Antibody Fv substitutions against a RelE/ParE family toxin

The target was a type II toxin-antitoxin system RelE/ParE family toxin from Bacillota, or possibly one domain of it.

Target sequence: MNYKVVQTETADAQIRKIILYVAENFGREVALEKLEELERNLLDLGKYPQKCVELRYLVLKRQGYKVLVLEKNLVFYKINEEKQEAIIYAVVDHRPDYLNIIRGL

Starting Fv, numbered sequentially along each chain: VH: EVQLQQSGVELVRAGSSVKMSCKASGYTFTSYDMNWVKQRPGQGLEWIGYNDIYNDDTAYNEKFKGKTTLTVDKSSSTAYMQLRSLTSEDSAVYFCARDLNILTARTFEYWGQGTTLTVSS VL: DIQMTQIPSSLSASLGDRVSISCRASQDIDYKLNWYQQKPDGTIKLLIYFGFLLQSGVPSRFSGSGSGTDYSLTISNLEQEDIATYFCQQAGRNTSTFGGGTKLEIK

Backbone model:
């Protein structure tokens, strides 16, 4: 049973920024590898939608956010059980200020 | 290997309808939208719309609402496009197309071979 | 409602030449710009996406550049196989618009 993975416009823009940054700093081949890595992890999230760590920030947890921790990125998502969808709201680098990014969601 | 196989050439009279097909293979059909593109002779490409196959939903370019109906058959992994009230302006090659991956929306790596439609008076 | 203006509509060049095709969007499209090649037999191939990312299997003599509203496809060291029509595309999730195309001939 696979949940469909969908992205918000915000998440799409954030992914594009990551790919452009990788291409500019590490080359186009590395950027293509990163794009494939992100797709694999998001499709895998569709197979295992509860594959997340406990979110420490109570206000975000109460809003239904879950987080998938990747090597260099955090993926913030919600589950729509009625549609069997995993909705990707944000994809960000690991950094101390990610709460400010999430608040803009 | 992802493949999109389209139905053959159509020669039809003005005022009638036509339904063409696009059979998909090599991937999970419901995981990706199926897109359709029109190309008139000597003209550019026009995006017609897509099926969100997982959600049984469709979206159309405004120009093609009322002219086209996009449907799918999940059991045969086949997408269909019906054109109605045909005129000479509908004479074109019609392509089905799938995205490269879920992160590159409307970036068409996989194309059908095209179905040529000729509308005669 | 994004309009795509592609220039030139046709282009004639010699083997080994370097040519550029430009594409302008009516508003900022933030690298949501693709380039396609359509061979004379009608087959269509993705060349470049995200404005400059070269698709797998596409020769490195193809390159994309630009940002905002203005994008370009450059083909260096033209080869006979590059005879084709080239299209740019604005690739929004819910809407997509193609440029008018550029027919490339080699002479």
């Amino acid at each position: 049973m696979n949940y469909k993975v969908v992205q918000t416009e915000t998440a799409d823009a954030q992914i594009r920024k990551i790919i452009l940054y990788v291409a500019e700093n590490f080359g186009r081949e590395v950027a293509l590898e990163k794009l494939e890595e992100l797709e694999r992890n998001l499709l895998d999230l569709g197979k295992y939608p509860q594959k997340c760590v406990e979110l420490r920030y109570l206000v975000l947890k109460r809003q239904g956010y879950k987080v998938l921790v990747l090597e260099k990125n955090l993926v913030f998502y919600k589950i729509n059980e009625e549609k069997q969808e995993a909705i990707i709201y944000a994809v960000v680098d690991h950094r101390p200020d990610y709460l400010n990014i999430i608040r803009g969601l | 290997e992802v493949q999109l196989q389209q139905s053959g050439v159509e020669l039809v009279r003005a005022g009638s309808s036509v339904k063409m097909s696009c059979k998909a293979s090599g991937y999970t059909f419901t995981s990706y939208d199926m897109n359709w593109v029109k190309q008139r002779p000597g003209q550019g490409l026009e995006w017609i719309g897509y099926n969100d196959i997982y959600n049984d939903d469709t979206a159309y370019n405004e120009k093609f609402k009322g002219k086209t109906t996009l449907t799918v058959d999940k059991s045969s992994s086949t997408a269909y496009m019906q054109l109605r009230s045909l005129t000479s302006e509908d004479s074109a090659v019609y392509f089905c197309a799938r995205d490269l991956n879920i992160l590159t929306a409307r970036t068409f790596e996989y194309w059908g071979q095209g179905t040529t439609l000729t509308v005669s008076s | 409602d994004i309009q795509m203006t592609q220039i030139p509509s046709s282009l004639s060049a010699s083997l080994g030449d370097r040519v550029s095709i430009s594409c302008r969007a009516s508003q900022d499209i933030d690298y949501k710009l693709n380039w396609y090649q359509q061979k004379p037999d009608g087959t269509i191939k993705l060349l470049i996406y995200f404005g400059f990312l070269l698709q797998s299997g596409v020769p490195s003599r193809f390159s994309g550049s630009g940002s905002g509203t203005d994008y370009s496809l450059t083909i260096s060291n033209l080869e006979q196989e590059d005879i084709a029509t080239y299209f740019c595309q604005q690739a929004g999730r819910n809407t997509s618009t193609f440029g008018g195309g550029t027919k490339l001939e080699i002479k």

All structures, and all calls on whether binding rose, fell or held, were computed rather than measured.

Mutant 1. Heavy-chain Y54Q with light-chain F50Y/F52I/L54E was expected to weaken binding greatly. In the starting design, heavy-chain Y54 (CDR-H2) lay against target K4 and hydrogen-bonded to the target Q84 backbone. In CDR-L2, F50 covered target R16 and I19, F52 covered target L20, A23 and R28, and L54 grazed target L32. The mutant could not be placed reliably, and no single substitution could be blamed. The starting design remained the current lead.

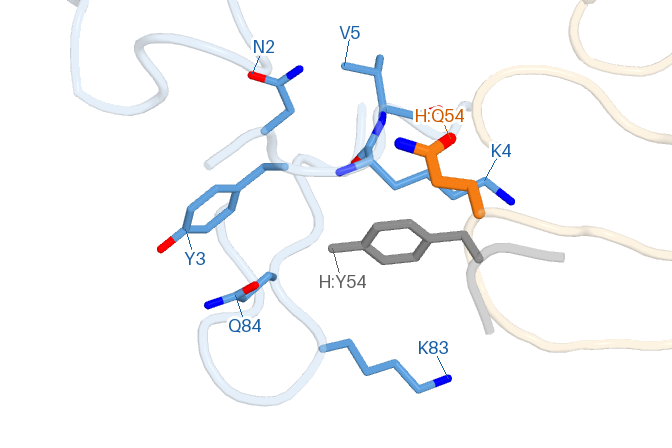
Heavy-chain Y54Q overlaid on the earlier pose near target K4, K83 and Q84, with the old side chain gray, the new one orange and target residues blue. Each close-up shows one of several predicted models, with close polar atoms joined by dashes; the description keeps to bonds found in a majority of the models.

Mutant 2. The predicted grip of the heavy-chain D33G variant on the target loosened. D33, in CDR-H1, had formed a salt bridge with target K4, whereas glycine made no lasting contact. The hydrogen bond from heavy-chain Y54 to target Q84 also disappeared, suggesting that the charge pair helped hold the adjacent loop in place.

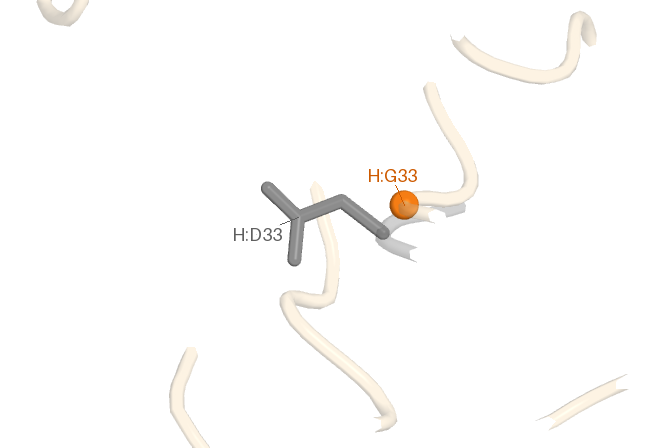
Heavy-chain D33G, with the old binder overlaid on the new pose and no target residue near enough to draw.

Mutant 3. With heavy-chain Y54L/N55P and light-chain Y31M/F52Y, the binder was predicted to hold the target far less firmly. No dependable complex emerged. Leucine and proline lacked the polar groups with which heavy-chain Y54 and N55 had bonded to target Q84 and E85. Light-chain Y31 (CDR-L1) and F52 had both rested on target L20, so separate parts of the interface were disturbed together.

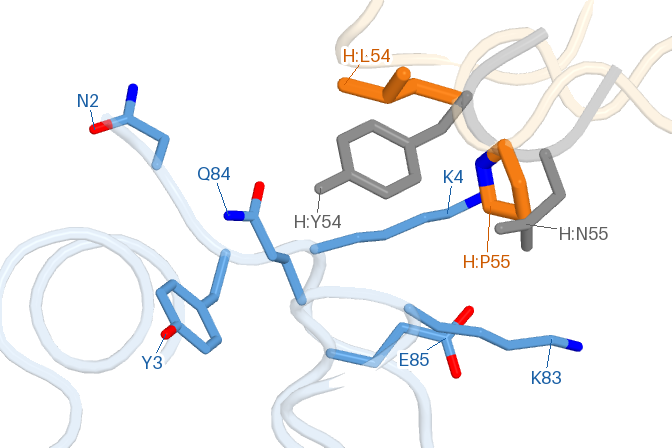
Heavy-chain Y54L/N55P overlaid on the earlier pose near target K4, Q84 and E85.

Mutant 4. Light-chain R93M was expected to weaken binding sharply. R93, in CDR-L3, had formed a salt bridge with target D12, and the methionine mutant found no well-defined position on the target. In this background, a flexible, neutral side chain apparently offered too little in exchange for the charge pair.

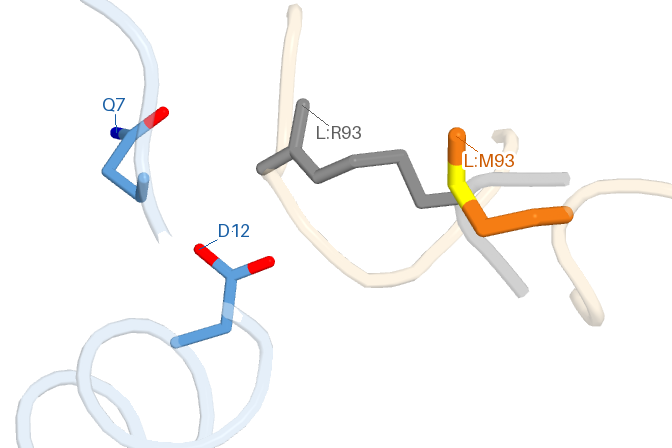
Light-chain R93M overlaid on the earlier pose near target Q7 and D12.

Mutant 5. The modelled grip of the light-chain F52L variant loosened greatly. The F52 ring had lain across target L20, A23 and R28, with its backbone hydrogen-bonded to that arginine. Leucine kept the hydrophobic character, yet the binding mode became uncertain. The size and flat shape of the ring probably mattered on this helical surface.

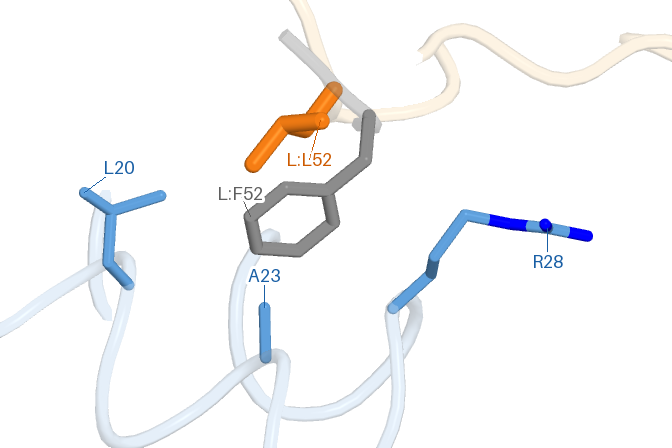
Light-chain F52L near target L20, A23 and R28.

Mutant 6. With heavy-chain L103F and light-chain F50L/F52S/L53A, the binder was predicted to hold the target much less firmly. Heavy-chain L103 (CDR-H3) had nestled against target L35, L38 and E39, and light-chain L53 against target R28 and L32. The mutant enlarged the first while shrinking three contacting side chains in CDR-L2. Crowding or lost hydrophobic surface could each have explained the absence of a credible complex.

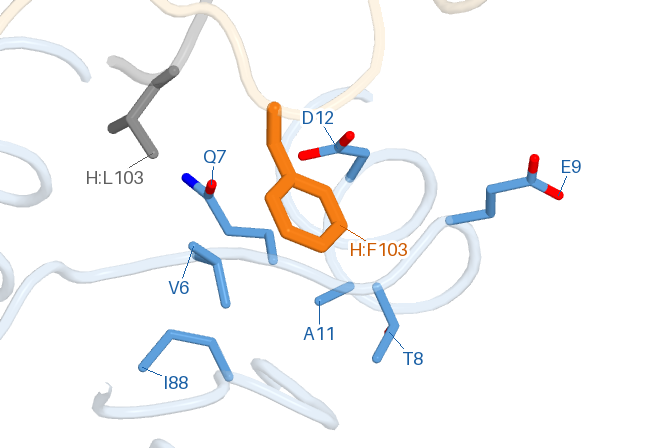
Heavy-chain L103F overlaid on the earlier pose near target Q7, T8, A11, D12 and I88.

Mutant 7. Heavy-chain N101D was expected to weaken binding severely. N101, in CDR-H3, had sat against target E39. Aspartate has nearly the same shape but a negative charge, so repulsion from the glutamate was the likely reason that the mutant had no reliable placement.

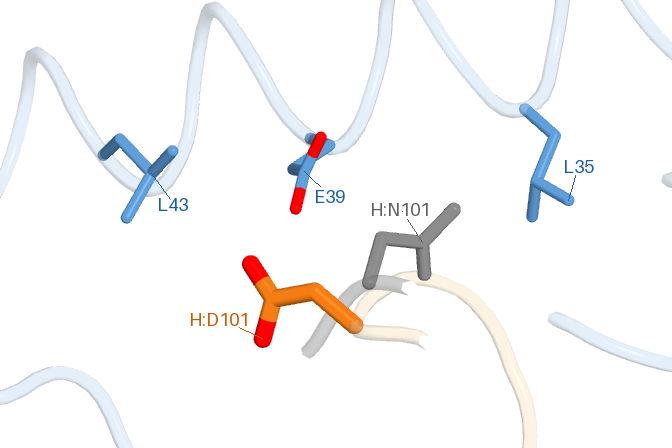
Heavy-chain N101D overlaid on the earlier pose near target L35, E39 and L43.

Mutant 8. The computed grip of the variant carrying heavy-chain N55D and light-chain F52Y/L53E/R93Y loosened drastically, and its position was unresolved. Heavy-chain N55D put an acid where a hydrogen bond to target E85 had been. Light-chain L53E brought charge to a site touching hydrophobic target L32, F52Y added a hydroxyl to the ring on target L20, and R93Y removed the partner of target D12. Their effects could not be separated.

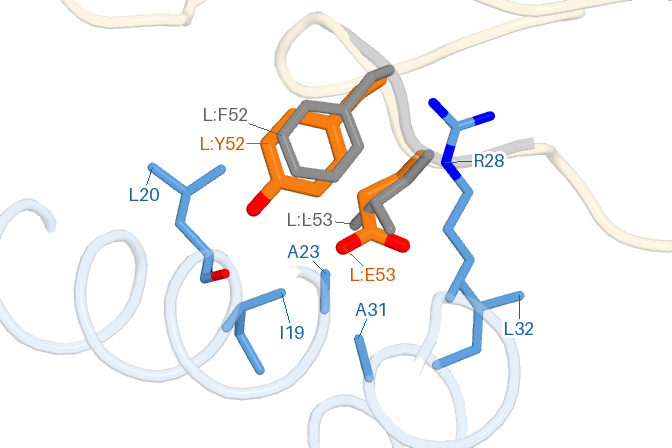
Light-chain F52Y/L53E overlaid on the earlier pose near target L20, A23, R28 and L32.

Mutant 9. With heavy-chain T58I and light-chain G51F, the binder was predicted to hold the target far less firmly. Neither T58 (CDR-H2) nor G51 (CDR-L2) had touched the target consistently, so lost contacts did not explain the poorly defined complex. One possibility was that replacing the glycine distorted the loop between light-chain F50 and F52.

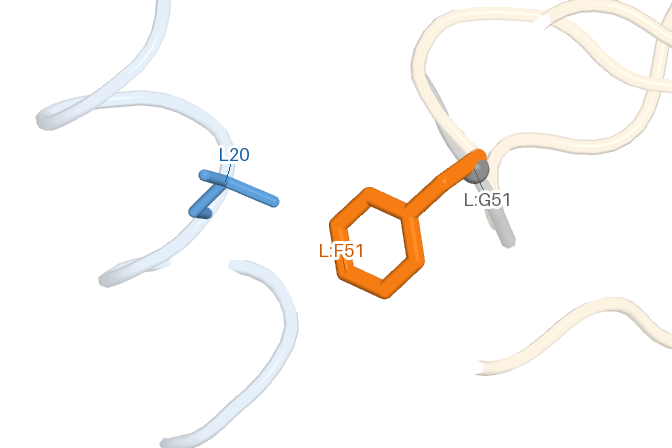
Light-chain G51F overlaid on the earlier pose near target L20.

Mutant 10. Heavy-chain Y32H/I102V/L103T with light-chain L54F was expected to weaken binding greatly. Heavy-chain I102 had fitted against target V5, E39 and L43, its backbone bonded to E39, while heavy-chain Y32 and light-chain L54 only brushed the target. Trimming I102 and L103 may have left the hydrophobic face of CDR-H3 too small, although no trustworthy structure was available to show it.

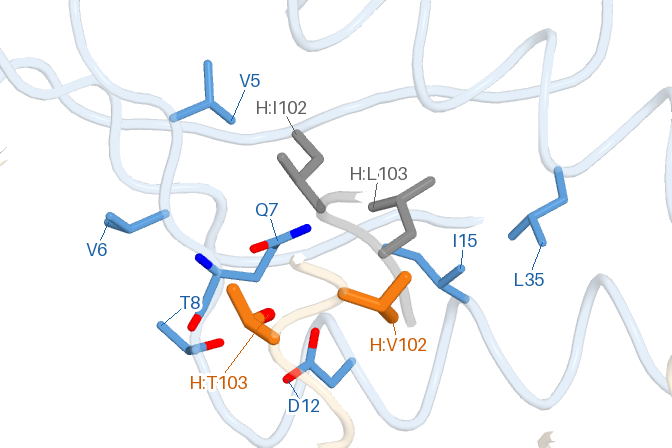
Heavy-chain I102V/L103T overlaid on the earlier pose near target V5, I15 and L35.

Mutant 11. The predicted grip of the light-chain F52E variant loosened sharply, with no settled binding mode. Glutamate might in principle have paired with target R28, but it replaced a ring lying on nonpolar target L20 and A23. As with leucine, losing that broad face seemed costly.

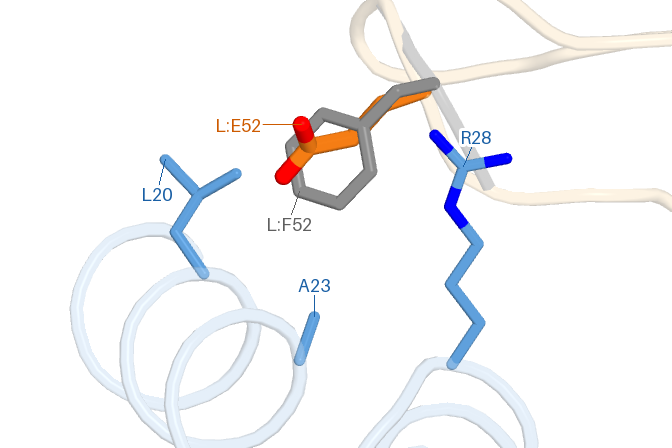
Light-chain F52E overlaid on the earlier pose near target L20, A23 and R28.

Mutant 12. With heavy-chain I102H and light-chain F52M, the modelled binder held the target far less firmly. Histidine brought a polar ring to the site by target V5 and L43, and methionine removed the aromatic contact with target L20. Either could have caused the uncertain placement. The starting design was still the current lead.

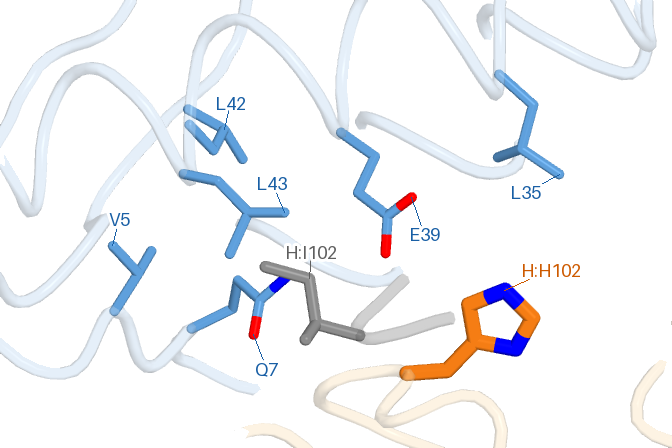
Heavy-chain I102H overlaid on the earlier pose near target V5, E39, L42 and L43.

Mutant 13. Heavy-chain A105P was expected to improve binding. Neither alanine nor proline made a persistent target contact from this CDR-H3 position, so direct contacts did not explain the gain. Proline restricts the backbone and may have steadied the loop carrying heavy-chain I102 and L103. This mutant became the current lead.

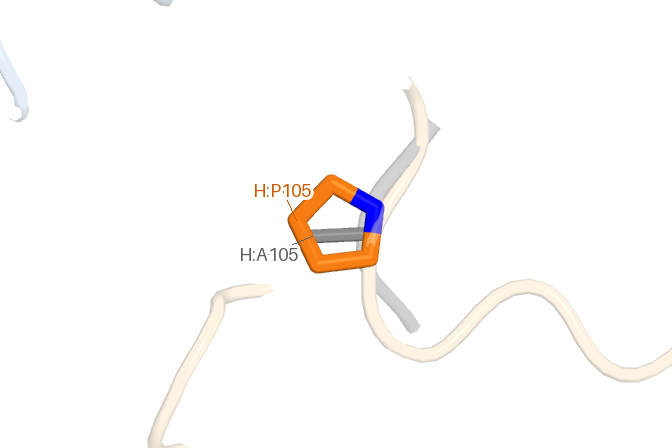
Heavy-chain A105P, with no target residue near enough to draw.

Mutant 14. The predicted grip of the variant adding heavy-chain Y54H and light-chain K32Q tightened. Histidine kept tyrosine's contact with target K4 and its bond to the target Q84 backbone. It also leaned on Q84 and bonded to the target K83 backbone. In CDR-L1, glutamine still touched target R16 but no longer set a positive charge beside it. Either change may have helped, and both passed into the current lead.

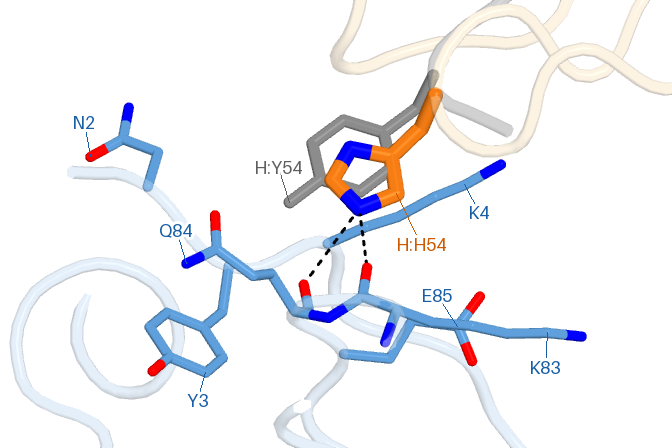
Heavy-chain Y54H near target K4, K83, Q84 and E85.

Mutant 15. With heavy-chain M34I/H54F and light-chain Q32K/A91S, the binder was predicted to hold the target less firmly. Heavy-chain F54 lay against target N2, Y3, K4 and Q84 but could not make histidine's hydrogen bonds, and light-chain K32 returned a cation to target R16. Heavy-chain I34 and light-chain S91, like their predecessors, had no stable contacts. Elsewhere, heavy-chain gains, including a bond from Y32 to target E39, came with lost light-chain packing on target R16, R28 and L32. The current lead was retained.

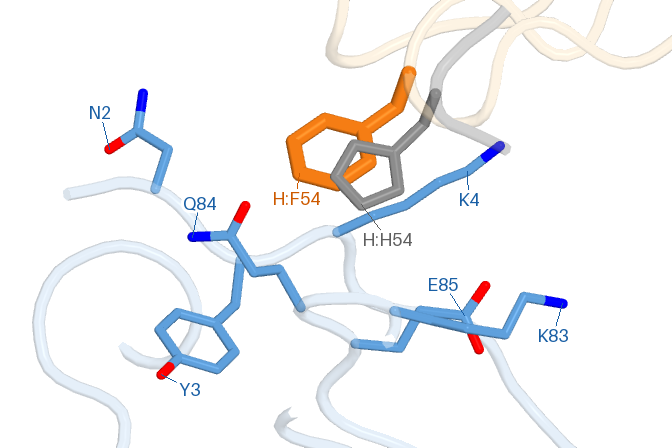
Heavy-chain H54F near target N2, Y3, K4 and Q84.

Mutant 16. Heavy-chain S31T/N101S/F108L with light-chain R93L was expected to improve binding. Heavy-chain S101 hydrogen-bonded to target E39, which asparagine had only touched, and heavy-chain Y32 bonded to it too. Heavy-chain T31 (CDR-H1) grazed target L43 instead of K4, L108 (CDR-H3) made no regular contact, and H54 moved its backbone bonding to target N2. Light-chain L93 traded arginine's salt bridge and its contact with target Q7 for packing on target T8, E9 and D12. The bridge was therefore dispensable in this setting, despite mutant 4. No substitution could be credited alone, and all four entered the current lead.

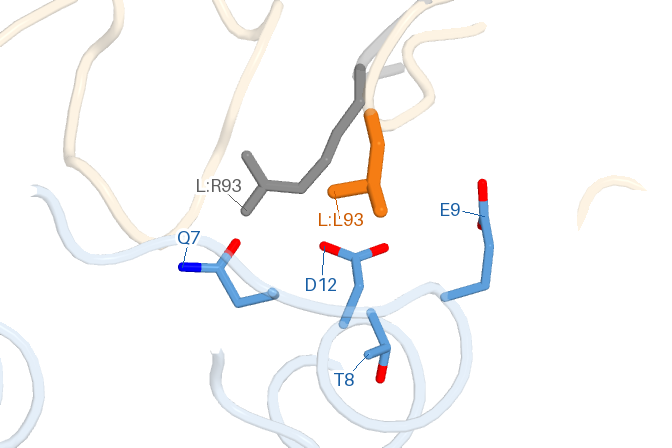
Light-chain R93L near target Q7, T8, E9 and D12.

Mutant 17. The computed grip of the heavy-chain H54E/I102Y variant loosened greatly. E54 touched only target K4, giving up the bond to target N2 and the contact with target Q84. Y102 still reached target V5 and L43, but lost isoleucine's packing on target E39 and L42 and its backbone bonds to target Q7 and E39. Heavy-chain Y32 also released target E39. The larger ring may have displaced CDR-H3, and new light-chain contacts with target R16, A23 and R28 evidently did not compensate. The current lead was unchanged.

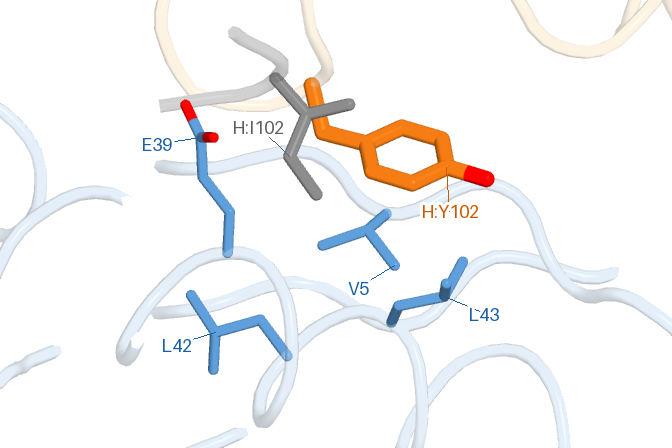
Heavy-chain I102Y near target V5, E39, L42 and L43.

The best design was mutant 16, carrying heavy-chain S31T/Y54H/N101S/A105P/F108L and light-chain K32Q/R93L. It had a confidently modelled interface and was predicted to bind far better than the starting design.

Final Fv: VH: EVQLQQSGVELVRAGSSVKMSCKASGYTFTTYDMNWVKQRPGQGLEWIGYNDIHNDDTAYNEKFKGKTTLTVDKSSSTAYMQLRSLTSEDSAVYFCARDLSILTPRTLEYWGQGTTLTVSS VL: DIQMTQIPSSLSASLGDRVSISCRASQDIDYQLNWYQQKPDGTIKLLIYFGFLLQSGVPSRFSGSGSGTDYSLTISNLEQEDIATYFCQQAGLNTSTFGGGTKLEIK

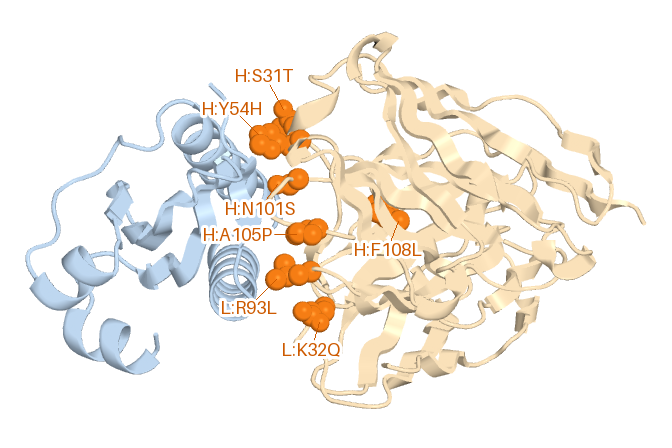
The final complex, with the target pale blue, the binder pale orange and side chains that differ from the start as orange spheres.

Overall, the predictions favored hydrophobic contact with the target helices, supported by matched polar groups. Aliphatic heavy-chain I102 and L103 covered target V5, I15, L35, L38, L42 and L43, and proline was favored at nearby position 105. Light-chain Y31, Y49, F50, F52 and L53 covered the surface from target R16 to L35. Phenylalanine was preferred at light-chain 52, although in the final model it packed only on target L20.

Target K4 was matched by acidic heavy-chain D33 and D52, and target R16 by light-chain D30. Target E39 and E85 suited neutral hydrogen-bond donors: heavy-chain Y32 and S101 for the former and N55 for the latter. The best design also had a hydrogen-bonding histidine at heavy-chain 54, neutral glutamine at light-chain 32 and leucine at light-chain 93, each introduced only alongside other substitutions.

The clearest changes to avoid, each tested alone in the starting design, were heavy-chain D33G and N101D and light-chain F52L, F52E and R93M. With less certainty, since they came only in combinations, the predictions also disfavored resizing heavy-chain I102 or L103 and placing a positive charge beside target R16.